The target is a candidate ThiS protein from Burkholderiales: MIAITLNHERVPLEDGATLASLIASLPEAPAALATAVNGDFVPRARRPEVVLRDGDAVMTFEPITGG

The starting design is a 78-residue helical minibinder: SPKLPDEVVAAVEFLVKKELKEYAEKGIPIDEDRITEIVLEKVMKMFNITEEELIKALKNLVRRFVKKEVEKMRKANQ

Here is the predicted structure of the unmutated complex.
């Protein structure tokens, strides 16, 4: 078990959890959600490659949608 | 101008804010053109943007966000 922060709230995760698996677990996440880990923007396509570690800080934010 | 994906716009806003925060923390005078080029290059690499017209649209978007964020900083210091 590891613990990360998601938007400043502590979240327990299994060892080996990825940014992709974390975002997929969120019940009401918009499809267009943007993410950063430890102050670095992580493109959606790269989320499966980011293995989260104990103490990582994950931030989510909604991009501007629509024209 | 062509529309950029929502994720690209989010990355621009994020990186512009991050660069300006670092300039402020380090006491570096704000150079809007330099920050625009730094963020443009980072976003181009991040999303593999190589088409010239798309690069022009991206640069304009970055410049608009830089101007917007600098103005917000000026108002916060009043």
């Amino acid at each position: 078990m590891i613990a990360i922060t998601l938007n400043h709230e502590r979240v327990p995760l299994e060892d080996g959890a990825t940014l992709a698996s974390l975002i997929a677990s969120l019940p009401e996440a918009p499809a267009a959600l943007a993410t950063a880990v430890n102050g670095d923007f992580v493109p959606r396509a790269r989320r499966p490659e980011v293995v989260l570690r104990d103490g990582d800080a994950v931030m989510t934010f909604e991009p501007i949608t629509g024209g | 101008s062509p529309k950029l994906p929502d994720e690209v716009v989010a990355a621009v806003e994020f990186l512009v804010k991050k660069e300006l925060k670092e300039y402020a923390e380090k006491g570096i005078p704000i150079d809007e053109d330099r920050i625009t080029e730094i963020v443009l290059e980072k976003v181009m690499k991040m999303f593999n943007i190589t088409e010239e017209e798309l690069i022009k649209a991206l640069k304009n978007l970055v410049r608009r966000f830089v101007k917007k964020e600098v103005e917000k900083m000026r108002k916060a210091n009043q």

The site is a largely hydrophobic patch formed by target A36, F41, P43, F61 and P63, alongside the charged D40 and R44. The binder's first helix lays A10, A11 and F14 against it, while E7 pairs with target R44 and K18 with target D40. M46 and F47 join from the second helix. Below, residues belong to the binder unless marked as the target's, and the parent is the best design so far. All structures and binding effects here are computed, not measured.

Problem: What do K3R, in the opening loop, and E7R and A11N, in helix 1, do together?

Solution: They cause a large predicted loss, with no reliable binding pose. E7 had a salt bridge with target R44, which arginine would probably repel, and A11 lay against target F41, an awkward spot for polar asparagine. Either could be responsible.

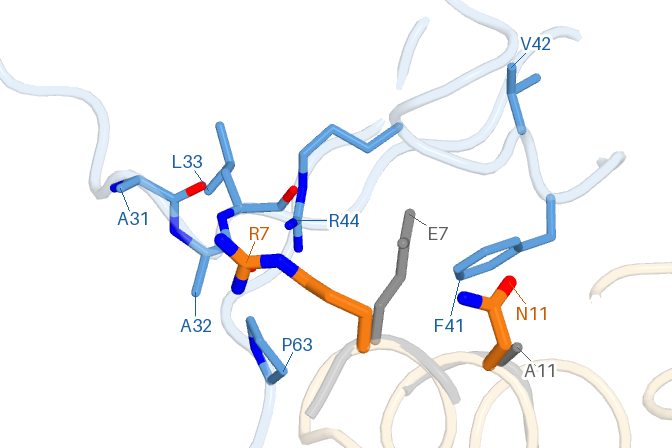
E7R and A11N on the parent's pose near target F41 and R44, with old side chains gray, new ones orange and target residues blue. These views use one predicted model apiece and draw its polar contacts as dashes; the text follows the consensus of the predictions, so the two can differ.

Problem: What about the loop replacements K3H and N48G, with I38T in helix 2?

Solution: They are predicted to be tolerated, and the parent stays. None of these positions keeps hold of the target before or after.

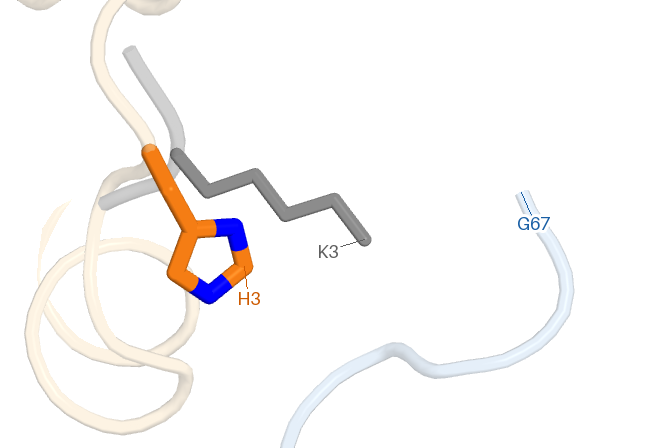
K3H with target G67.

Problem: How do E7D and E13Q fare in helix 1?

Solution: Predicted affinity increases, and this mutant becomes the parent. The shorter D7 gives up target F41 and the salt bridge to target R44, but keeps the hydrogen bond to that arginine's backbone. Where E13 had no lasting contact, neutral Q13 rests on target I64 and hydrogen-bonds to its backbone. A10 also gains target F61, while D6 leaves target P63. The new hydrogen bond may help, though neither replacement is tested alone.

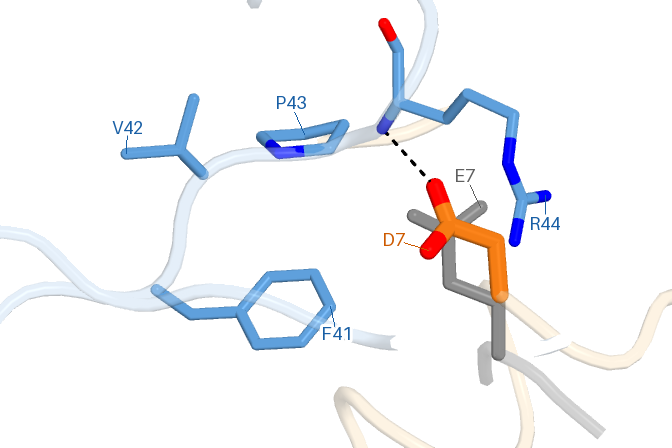
E7D with target F41, P43 and R44.

Problem: What follows from A11H, F47Y and F65I, one in each helix?

Solution: This mutant is expected to be a much weaker binder, and its placement is uncertain. Histidine may crowd target F41, where A11 fitted, and tyrosine adds a hydroxyl to a ring that sat on target P43. F65 only grazed target I64.

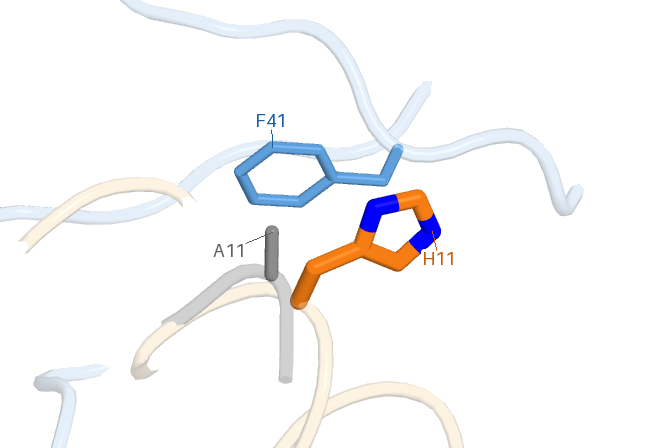
A11H with target F41.

Problem: What if D7E and Q13E restore both glutamates, alongside V62I in helix 3?

Solution: Predicted affinity decreases. E7 recovers its salt bridge with target R44, but E13 touches target I64 without the hydrogen bond. A10 loses target F61, D6 returns to target P63, and position 62 stays out of contact. Apparently the salt bridge does not make up for the D7 and Q13 pairing.

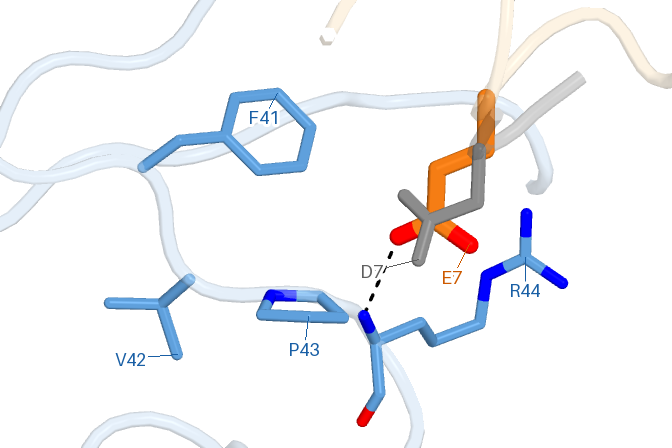
D7E with target F41, P43 and R44.

Problem: How does the binder respond to V9E and F14E in helix 1, plus F65L?

Solution: It becomes a far poorer predicted binder, without a dependable pose. F14 spanned target A36, G39, D40, F41 and F61, whereas V9 and F65 were marginal. Swapping that central ring for a charge near target D40 is the likeliest cause.

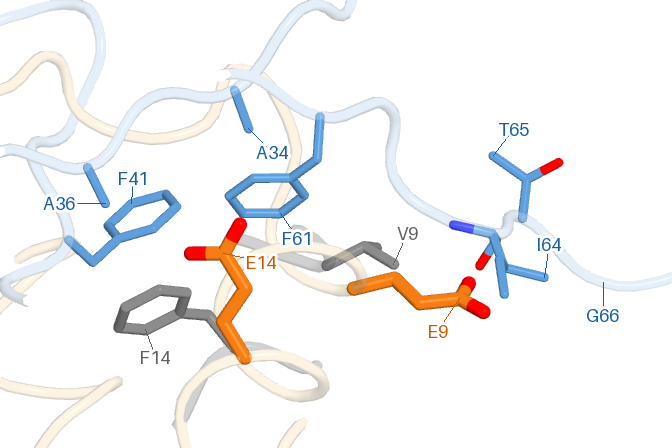
F14E and V9E on the parent's pose, with target A36, F41, F61 and I64.

Problem: What happens with D6N and D7G, early in helix 1?

Solution: The pair is predicted to be very damaging, and no clear complex emerges. D6 lay against target A32, and D7 against target P43 and R44. Glycine removes the side chain at that hydrogen-bonding position and may also loosen the helix.

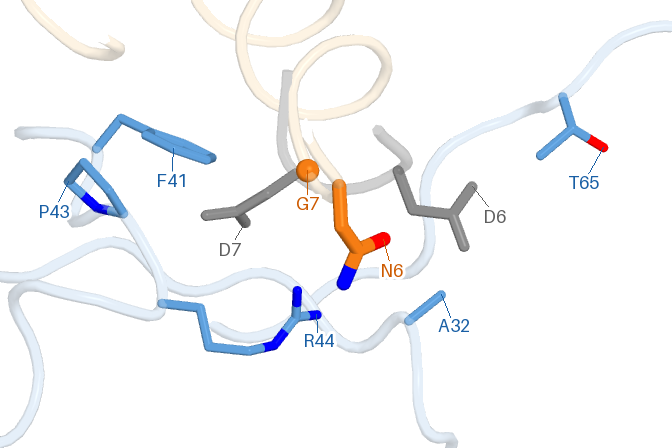
D6N and D7G on the parent's pose, with target A32, P43 and R44.

Problem: And if D6N comes with Q13W instead?

Solution: The result is a predicted loss. N6 leaves target A32 and only brushes target T65. W13 trades target I64 and its hydrogen bond for target F61, which A10 no longer reaches. The large ring seems a poor substitute for glutamine's amide, although D6N may contribute.

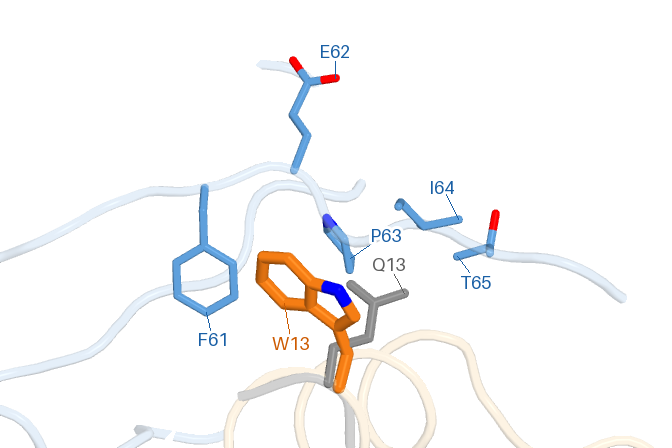
Q13W with target F61, P63 and I64.

Problem: What do K18R in helix 1 and F47S in helix 2 bring?

Solution: Predicted affinity decreases sharply, and the pose is unresolved. K18 bonded to the backbone of target G39 and paired with target D40. Arginine keeps the charge but changes the geometry, while serine removes the ring covering target P43. Both could matter.

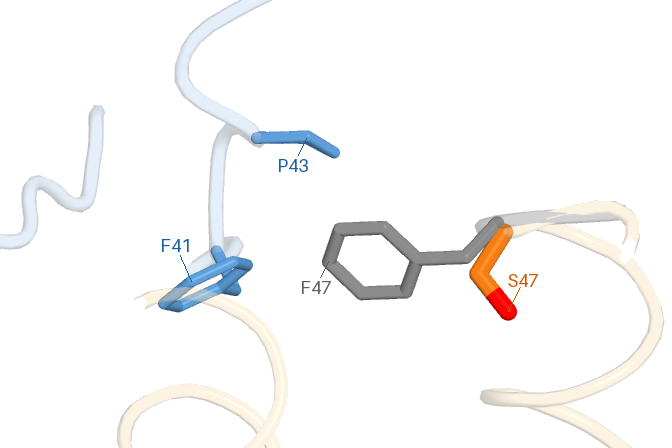
F47S on the parent's pose, with target F41 and P43.

Problem: How do K3H and A11G combine with L61Y in helix 3?

Solution: They give a predicted gain, and all three pass into the new parent. G11 has less contact with target F41 than alanine did, and F47 now reaches that ring. Y61 newly skims target I64, while H3 stays free. These small shifts do not single out a cause.

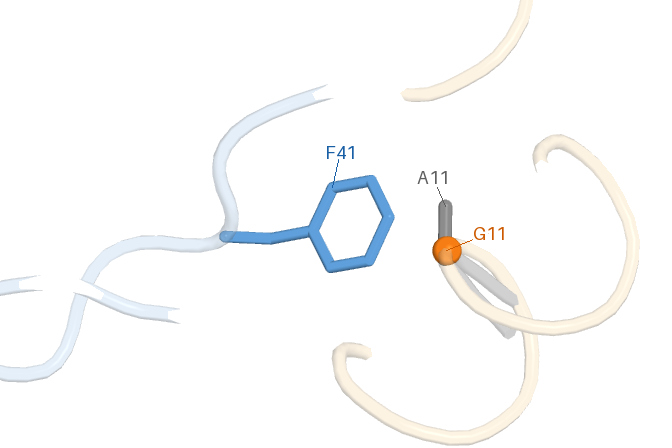
A11G with target F41.

Problem: What is the effect of F14L with K18R, a helical turn apart?

Solution: The predicted loss is large, with no trustworthy pose. Leucine is hydrophobic but probably cannot fill the space F14 occupied against target A36, F41 and F61. Arginine may again disturb the bonds to target G39 and D40.

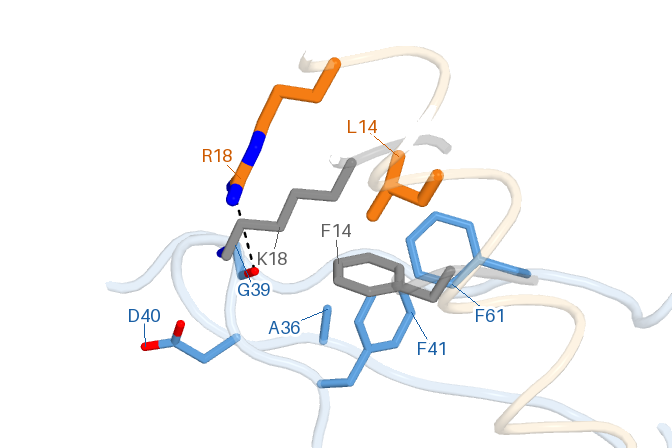
F14L and K18R with target G39, D40, F41 and F61.

Problem: Where does V9I lead, together with E52P and K67H in helix 3?

Solution: Predicted affinity is about the same, so the parent stays. Like valine, I9 merely brushes target P63 and I64, and the other two positions remain off the interface.

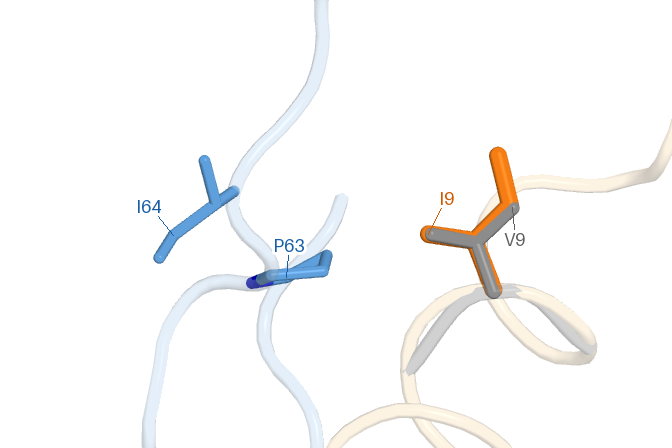
V9I with target P63 and I64.

Problem: What comes of enlarging two helix 1 side chains with D7E and A10V?

Solution: This mutant is a far poorer predicted binder. E7 keeps the contacts of D7, but V10 loses target F41 and F61 while gaining target A34. D6 slips off target A32, and Q13 loses both target P63 and its hydrogen bond to target I64. Branched valine may be wedging the helix out of position.

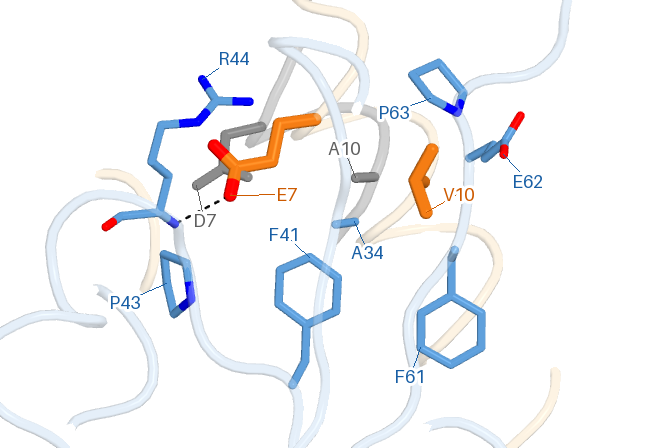
A10V and D7E with target A34, F41, R44, F61 and P63.

Problem: And when A10V is paired with Q13K?

Solution: The combination is predicted to be highly damaging, leaving no convincing pose. A10 nestled among target F41, F61 and P63, and Q13 held target I64. A second large loss with valine suggests a tight space, though lysine may also forfeit glutamine's hydrogen bond.

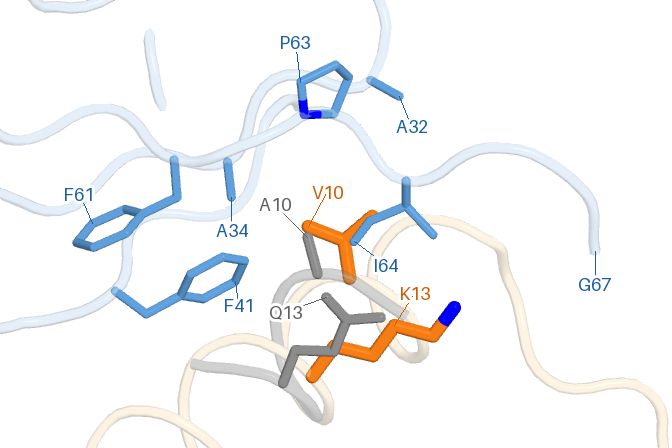
A10V and Q13K with target F41, F61, P63 and I64.

Problem: How do K17R in helix 1 and I28L in a loop perform?

Solution: They are predicted to be tolerated, but are not kept. Either basic residue at 17 only grazes target I64, and position 28 has no lasting contact.

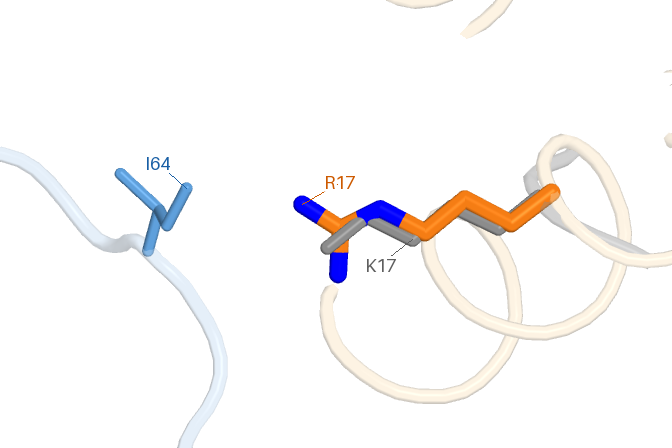
K17R with target I64.

Problem: What if G11A restores alanine, with K68S in helix 3?

Solution: Predicted affinity hardly moves, and the parent stands. A11 regains target F41 as F47 lets go of it, so the two contacts may offset each other. S68 drops a faint touch on target I64. This casts doubt on glycine alone explaining the earlier gain.

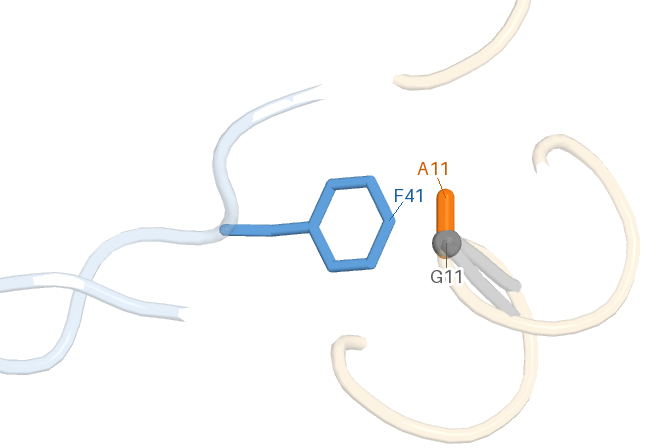
G11A with target F41.

The best design carries K3H, E7D, A11G, E13Q and L61Y, and is expected to be a stronger binder than the start: SPHLPDDVVAGVQFLVKKELKEYAEKGIPIDEDRITEIVLEKVMKMFNITEEELIKALKNYVRRFVKKEVEKMRKANQ

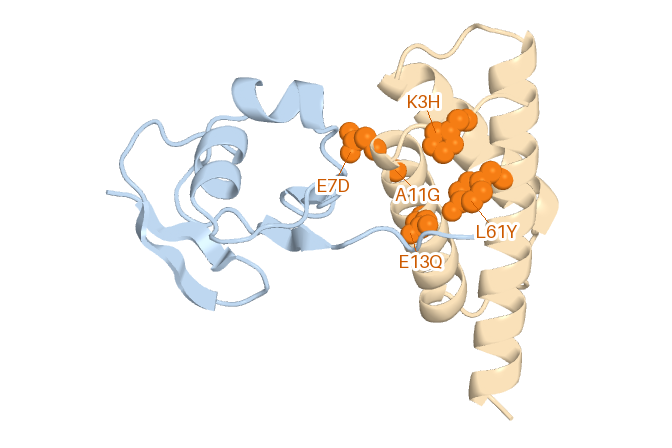
The final complex, with the target pale blue, the binder pale orange and side chains changed from the start as orange spheres.

For this target, the predictions favor a helix lying close against the hydrophobic patch. That means phenylalanine at 14, alanine at 10, and glycine or alanine at 11, with hydrophobic M46 and F47 covering target F41 and P43. Around this core, they favor polar side chains that reach the target's backbone: aspartate at 7 for target R44, glutamine at 13 for target I64, and lysine at 18 for target G39, with a salt bridge to target D40.

They disfavor extra bulk at 10 or 11, arginine or glycine at 7, tryptophan or lysine at 13, and replacing D6, F14, K18 or F47, although each warning rests on mutants with several replacements. Mutants confined to the fringe or to positions off the interface leave predicted binding much the same.